# A helical minibinder against molybdopterin-guanine dinucleotide biosynthesis protein B

The surface covered by the binder lies on molybdopterin-guanine dinucleotide biosynthesis protein B from Archaeoglobi. At its centre, the target's first strand, neighbouring loops and C-terminal helical region form a largely nonpolar patch, bordered by polar and charged side chains.

Target sequence: MIILSIVGSSGSGKTTLIEKLVPELAKMGYRVAVVKHAHKGFEVDVKGKDSQRIFDAGADVAVVSEEKVAIFRRISLQDILKLFQDYDIVLLEGFSKLHFPKIALDNREYENVVFRYNGNFEDVLSFITSLLKSDSRGKT

Starting binder, 69 residues: MTAEEKMEALIRDMERQAEKRGTKSAKEKLEIVKKLMESIVKDDDDSFDKLLYLEQAFQIFQVKLAREQ

Co-folded model of the target and the binder:
């Protein structure tokens, strides 16, 4: 499992880059997960209003539809990464203060920047896929 | 082996590869990945598979070195 943080200031294009990467990696047969850092609290969608109230009351909550499930739990990033351990790659949107290797979308200083993205999508995609090919050498 | 022992072995290997290239760019990539490996080892969350992430960091060095311009 490869973990990379996508970092940059608000409006730098983090979500847009992830939205482009996911379908390309999926076409190559990789399982992709995304974890977003909501350091000012989490965004509650309108469907989740009752779910949020029940969660605040102290329960774990699952919201189930035909298309997807949302789960509210009091767990850590490490627990989430363990949940995704069988995925080929986990993209972190944010978490810029953690020690994970980072793709930076601006010129600001971050710890452990391994790639600076400046709009060349094919270049960053090639970097990521080269890492995935190296990691999967024991997988045939 | 410990995470520290694995990190030191990987650093020695990366140092040999960077010296063989002999470029400023290779030495810069070496320093980036050394710092990344040190951050992995210093993380006090023991639920972390540090040995696995050290291998990922080494793969990052190899990929960056192969892409050298």
């Amino acid at each position: 499992m490869i973990i990379l943080s996508i970092v940059g200031s608000s409006g730098s294009g983090k979500t847009t880059l992830i939205e482009k990467l996911v379908p390309e990696l999926a076409k190559m047969g990789y399982r992709v997960a995304v974890v977003k850092h909501a350091h000012k609290g989490f965004e509650v969608d309108v469907k989740g209003k009752d779910s949020q109230r029940i969660f605040d009351a102290g329960a774990d909550v699952a919201v189930v539809s035909e298309e997807k499930v949302a789960i509210f739990r009091r767990i850590s990033l490490q627990d989430i990464l363990k949940l995704f351990q069988d995925y080929d790659i986990v993209l972190l949107e944010g978490f810029s203060k953690l020690h994970f290797p980072k793709i930076a979308l601006d010129n600001r200083e971050y710890e452990n920047v391994v790639f600076r993205y400046n709009g060349n999508f094919e270049d960053v995609l090639s970097f990521i896929t080269s890492l995935l090919k190296s990691d999967s050498r024991g997988k045939t | 082996m410990t995470a520290e022992e694995k990190m030191e072995a990987l650093i020695r290997d990366m140092e040999r590869q960077a010296e063989k290239r002999g470029t400023k760019s290779a030495k810069e990539k070496l320093e980036i990945v050394k710092k990344l490996m040190e951050s992995i080892v210093k993380d006090d969350d023991d639920s972390f598979d540090k040995l696995l992430y050290l291998e990922q960091a080494f793969q990052i060095f190899q990929v960056k070195l192969a892409r050298e311009q």

All structures and binding outcomes described here come from computation rather than experiment.

The binder's third helix supplies most of the starting interface, laying I60 and V63 on the nonpolar patch. Its second helix meets the target's P101 and N112, and the connecting loop reaches the target's Q78. Each variant carries two script-chosen substitutions and is compared with the incumbent, the best design so far, from which it is made.

## The nonpolar patch and its margins

Against the starting design, the S39Q and I60L variant loses heavily on predicted affinity. Originally, S39 on the second helix hydrogen-bonds to the target's N112, and I60 sits against the target's P101, V114 and L131. The variant cannot be placed reliably, so its contacts are unknown. Glutamine may be too long for the hydrogen bond, or leucine's different branching may fit the patch poorly.

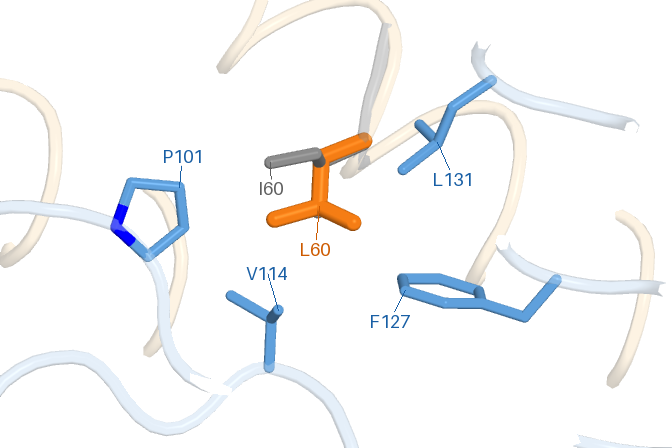
I60L near target P101, V114, F127 and L131, with the variant laid onto the earlier pose, the old side chain gray, the new one orange and target residues blue. In every panel, a dashed line is a polar contact in that particular model; only those that persist from model to model count as bonds in the text.

The sequence containing F48W and Q59I is predicted to bind far more loosely. Both positions lie on the third helix, where F48 rests on the target's F100 and Q59 on the target's S134 and D135. One substitution enlarges a ring and the other removes a polar amide, but no dependable pose emerges to explain the loss.

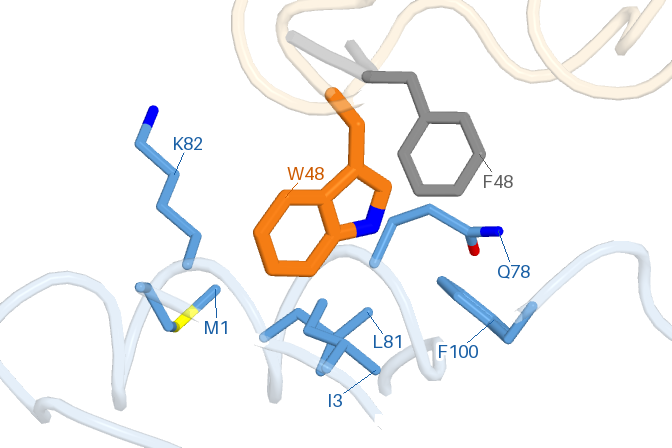
F48W, with the variant laid onto the earlier pose, near target Q78, L81, K82 and F100.

Should I60S and R67H be made, recognition of the target is expected to deteriorate sharply. R67, near the binder's C-terminus, forms a salt bridge with the target's D123, hydrogen-bonds to that residue's backbone and to target S126, and leans on target F127. The variant's placement is uncertain. Histidine lacks arginine's reach and is mostly uncharged, while serine gives up the nonpolar bulk of I60, so either could be responsible.

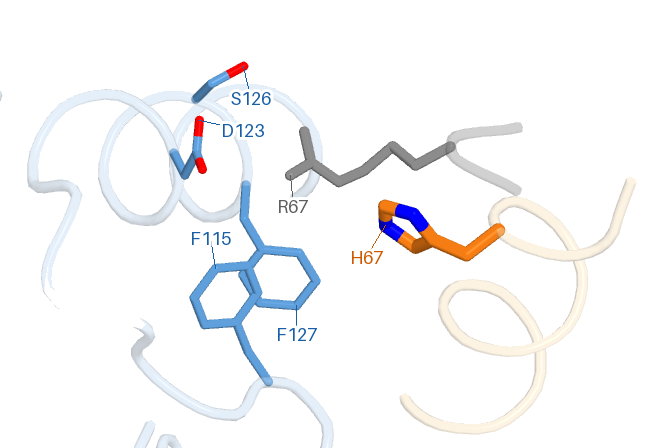
R67H beside target F115, D123, S126 and F127.

In modelled binding, the D45G and Y53W variant is impaired. Tryptophan on the third helix keeps tyrosine's contact with the target's I3 and adds target H99 and F100. Glycine, however, abandons the hydrogen bond and packing between loop residue D45 and the target's Q78. That loss, or a more flexible loop, may outweigh the added contact, although the larger ring could itself be unfavorable.

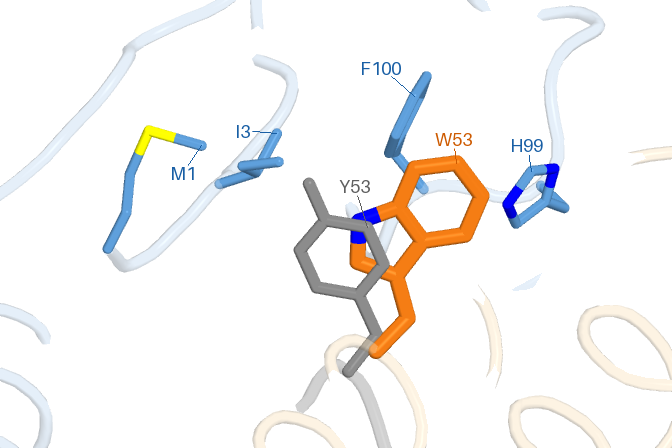
Y53W with target M1, I3, H99 and F100.

For binding to the target, S39Q with V63N is predicted to be strongly detrimental. The incumbent's V63 nestles among the target's F127, S130 and L131, where an amide would probably shed water without finding good partners. No trustworthy pose confirms this, and the hydrogen bond from S39 to the target's N112 is also at stake.

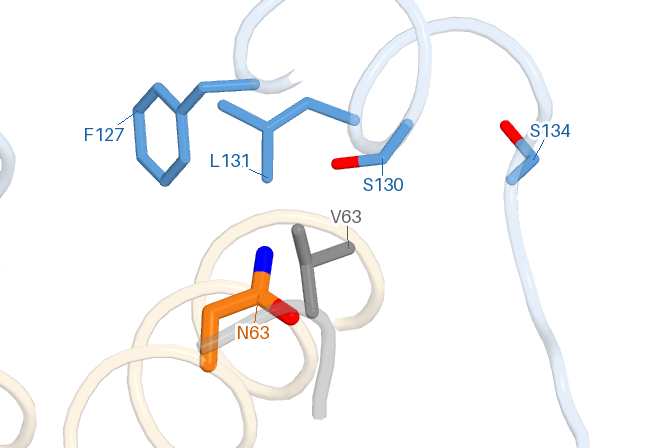
V63N among target F127, S130, L131 and S134.

Compared with the incumbent, the S39N and V63R variant falls far behind on computed affinity. The same two sets of contacts are at issue, and the binder again finds no convincing position. A long, charged arginine seems ill suited to valine's site, but the effect of S39N cannot be separated from it. The starting design remains the incumbent.

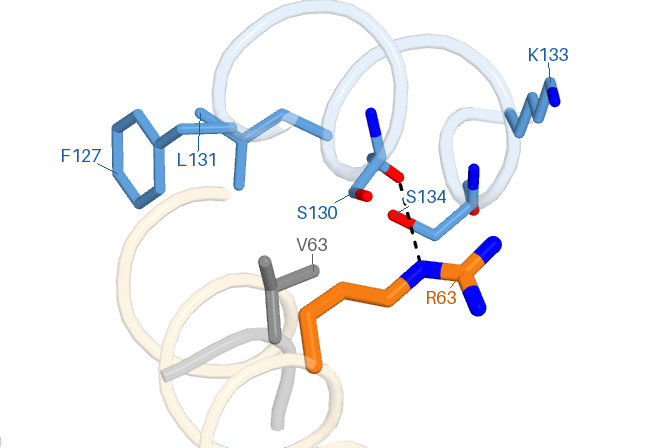
V63R near target F127, S130, L131, K133 and S134.

## The target's N-terminus and the binder's loop

The sequence containing E55R and Q56N is predicted to bind more tightly and becomes the incumbent. On the third helix, E55 has no lasting partner, whereas R55 forms a salt bridge with the target's D135. N56 retains glutamine's packing on the target's I2 and adds a hydrogen bond to the backbone of target M1. Elsewhere, binder Q59 gains a hydrogen bond to target D135, while binder R67 loses its bond to the backbone of target D123. Both the complementary charge and the shorter amide plausibly contribute.

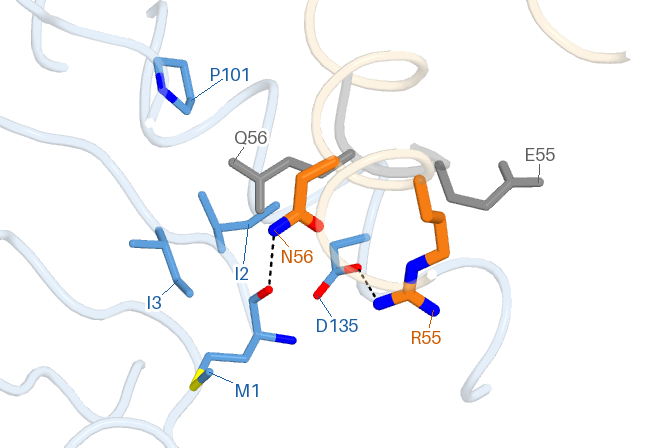
Q56N and E55R with target M1, I2, I3, P101 and D135.

Should D43S and D49L be made, recognition is expected to continue essentially unaltered, and neither is retained. Loop residue D43 hydrogen-bonds to and rests against the target's H99, which serine only grazes. On the third helix, L49 reaches the target's Q78 and K82, where aspartate makes no regular contact. Binder D45 also gains a hydrogen bond to target H99, and binder D46 a backbone hydrogen bond with target Q78. Gains and losses may cancel.

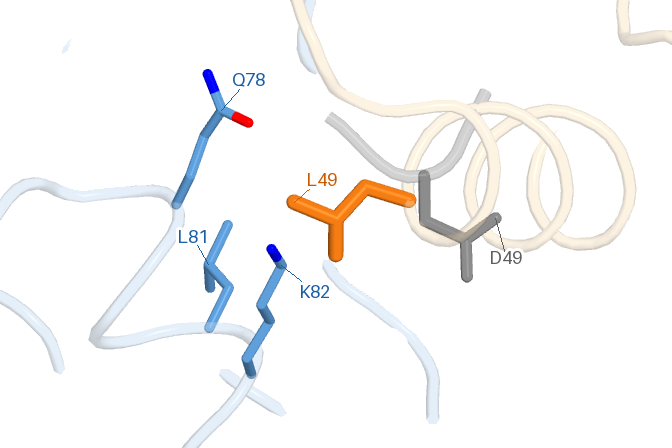
D49L beside target Q78, L81 and K82.

In predicted binding, the D46E and D49L variant is severely impaired. L49 again meets the target's Q78 and K82, and E46, replacing a loop aspartate with no stable partner, forms a salt bridge with that lysine. These added contacts do not explain the result. Comparison with the preceding variant casts suspicion on D46E, although the two also differ at binder position 43.

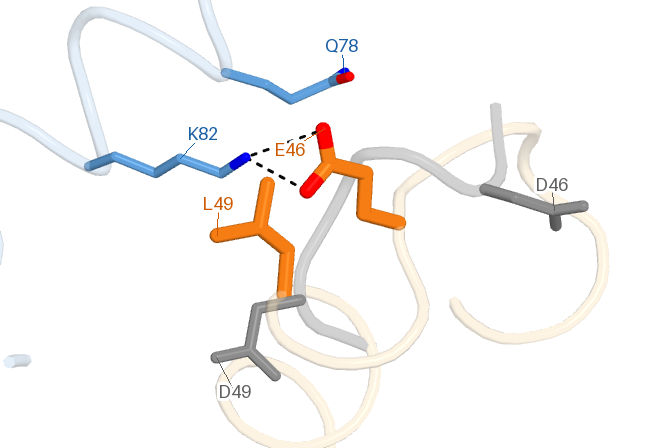
D49L and D46E with target Q78 and K82.

For binding to the target, F48W with A66E is computed to be roughly neutral, so the incumbent stands. The ring at position 48 moves from the target's Q78 and F100 to its K82, and binder D43 loses its hydrogen bond to target H99. Position 66, late in the third helix, has no persistent contact in either form. Tryptophan appears simply to exchange one resting place for another.

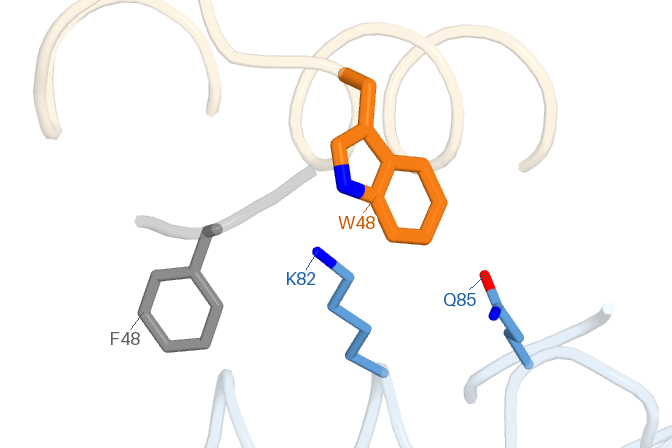
F48W near target K82 and Q85, with the old binder laid onto the new pose.

## The second helix and the middle of the third

Against the incumbent, the L36V and N56S variant loses greatly on predicted affinity. L36 on the second helix lies against the target's P101 and N112, but valine merely brushes the latter. Serine at position 56 touches target P101 in place of asparagine's contacts with target M1 and I2. Binder S39, Y53 and V63 also lose contacts with target N112, I3 and F127, respectively, suggesting that the shorter side chains let the whole binder shift.

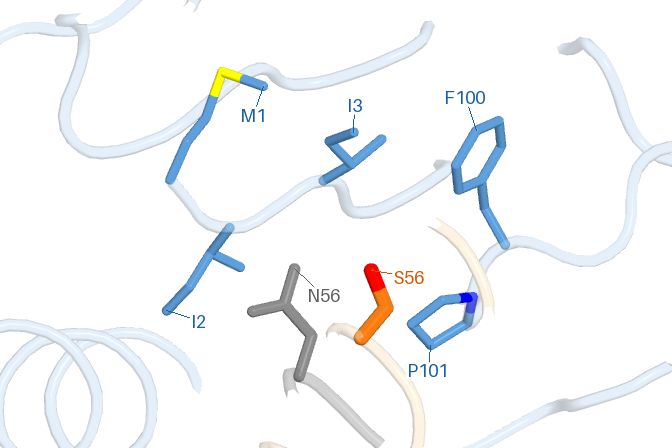
N56S with target M1, I2, I3, F100 and P101.

The sequence containing L36F and N56D is modelled as binding much more loosely. No reliable arrangement of the complex results. Phenylalanine may crowd leucine's site beside the target's P101 and N112, while aspartate lacks the amide donor with which N56 probably engages the backbone of target M1.

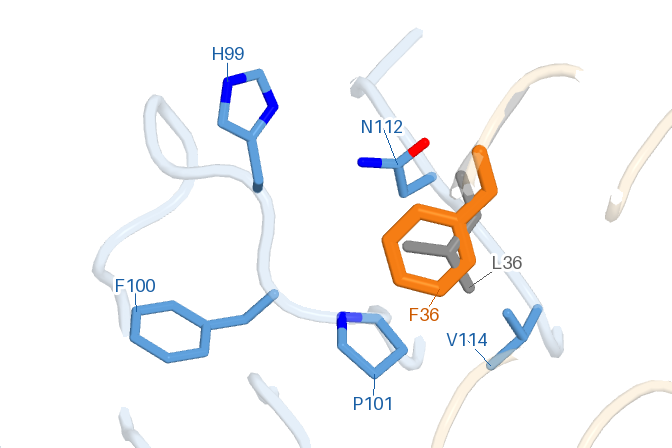
L36F near target H99, F100, P101, N112 and V114.

With Y53L and Q59I, recognition of the target is expected to improve, and both are carried forward. Leucine keeps only F100 of tyrosine's target partners I3, H99 and F100. Isoleucine gives up glutamine's hydrogen bond to the target's D135 but spreads across target I2, L131, S134 and D135, and binder R55 gains a hydrogen bond to that aspartate's backbone. Wider nonpolar coverage is a plausible cause. Q59I also belongs to an earlier, much poorer variant, so its companion substitution or the surrounding sequence apparently matters.

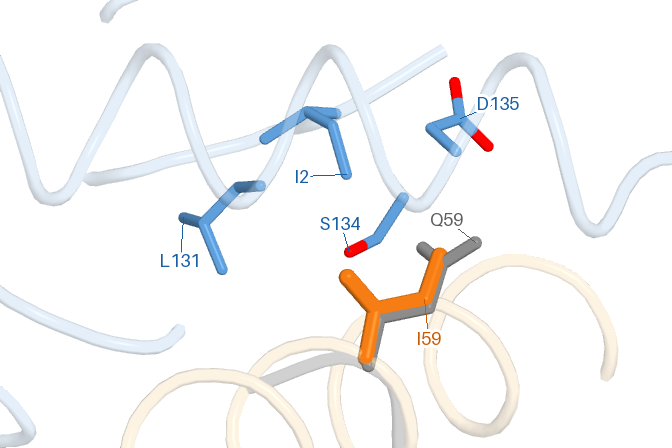
Q59I among target I2, L131, S134 and D135.

In computed binding, the L36N and R55E variant is greatly impaired. N36 hydrogen-bonds to the target's N112 but lacks leucine's contact with target P101, and binder S39 switches from target N112 to E111. Glutamate at position 55 forfeits both the salt bridge and the backbone hydrogen bond with the target's D135. The new polar contacts seem a poor exchange for nonpolar packing and complementary charge.

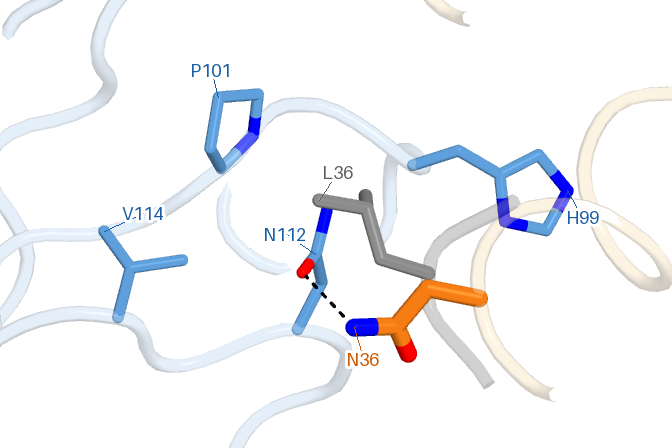
L36N beside target H99, P101, N112 and V114.

## The periphery and the length of the third helix

For binding to the target, I32R with D43A is predicted to be detrimental. I32 on the second helix only skims the target's V113 and V114, and arginine finds no steady partner. Alanine still touches the target's H99, as D43 does, while binder F48 loses contact with target L77. These small changes do not clearly identify a cause.

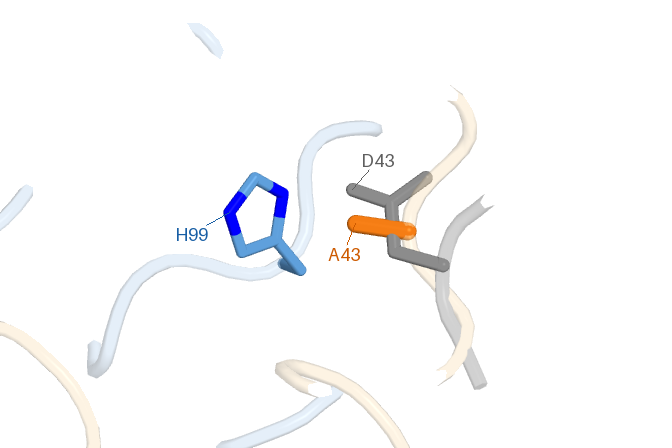
D43A beside target H99.

Relative to the incumbent, the I32V and V63E variant loses on modelled affinity. V32 keeps only a glancing contact with the target's V113, and E63 touches the same target residues as valine: F127, S130 and L131. The likely cost is a carboxylate held against a mostly nonpolar surface. This reading fits the asparagine and arginine variants at position 63, although none isolates the substitution.

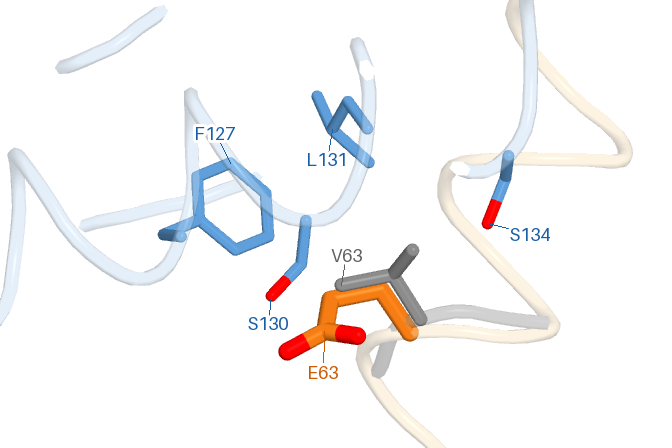
V63E among target F127, S130, L131 and S134.

The sequence containing L53F and I59N is predicted to bind more loosely. Phenylalanine extends leucine's contact with the target's F100 to target I3 and H99, but asparagine retains only target S134 from isoleucine's broad footprint. Binder R55 also loses its hydrogen bond to the backbone of target D135. Reduced packing at position 59 is a reasonable explanation, and a larger ring at 53 again brings contacts without an evident benefit.

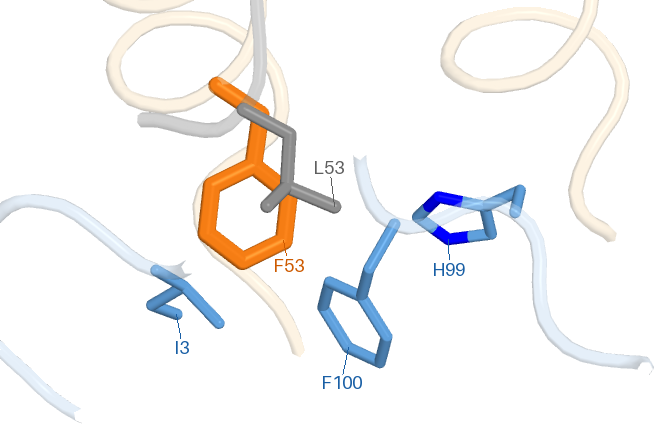
L53F with target I3, H99 and F100.

Should F48W and D49L be made together, recognition is expected to improve, and this variant replaces the incumbent. F48 covers the target's L77, Q78, L81 and F100. In the variant, W48 lies on target L81 and K82, while L49, replacing an unengaged aspartate, takes up target Q78 and L81. The binder's loop gains hydrogen bonds from D45 to target H99 and, through the backbone, from D46 to target Q78. Neither substitution yields a predicted gain in its earlier pairings, so the two may cooperate in covering this target helix, though the background sequence has also changed.

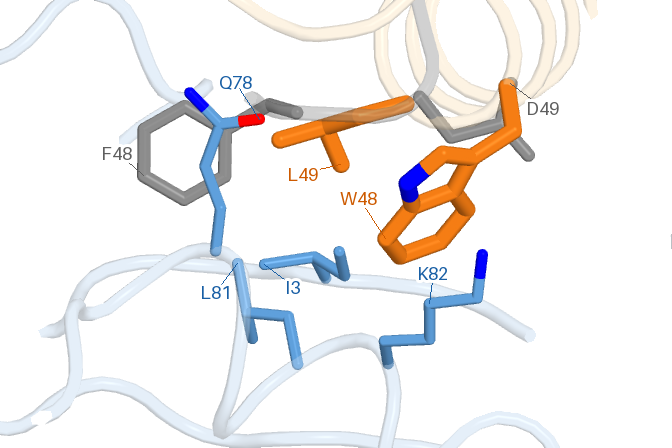
F48W and D49L near target I3, Q78, L81 and K82, with the old binder laid onto the new pose.

## The interface as a whole

The best design carries F48W, D49L, Y53L, E55R, Q56N and Q59I. It is predicted to bind far better than the starting design, and its interface is modelled with confidence.

Final sequence: MTAEEKMEALIRDMERQAEKRGTKSAKEKLEIVKKLMESIVKDDDDSWLKLLLLRNAFIIFQVKLAREQ

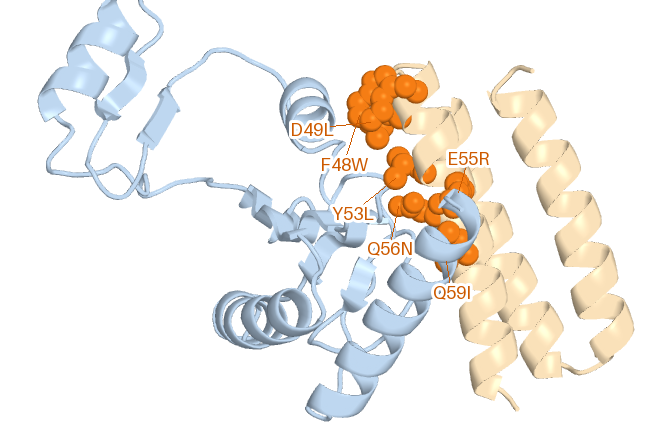
The final complex, with the target pale blue, the binder pale orange and side chains that differ from the start as orange spheres.

The predictions favor a third helix that presents branched nonpolar side chains, I59, I60 and V63, to the patch around the target's L131. At the start of that helix they favor W48 together with L49 over the target's L81, and leucine suffices at position 53 beside target F100. On the second helix, they favor keeping L36 against target P101 and a small hydrogen-bonding S39 beside target N112.

Around this core, the favored polar residues have specific partners. Binder R55 and R67 pair with the target's D135 and D123, binder N56 and K64 hydrogen-bond to the target backbone, and the binder's loop aspartates engage target H99 and Q78.

Because substitutions come in pairs, individual preferences remain inferences. With that caution, the predictions argue against polar or charged replacements at binder positions 59, 60 and 63, acidic residues at 55 and 56, replacing L36 or R67, lengthening S39 or D46, and glycine at 45. They also give no reason to pursue added contacts for their own sake, since several variants gain new partners while losing predicted affinity.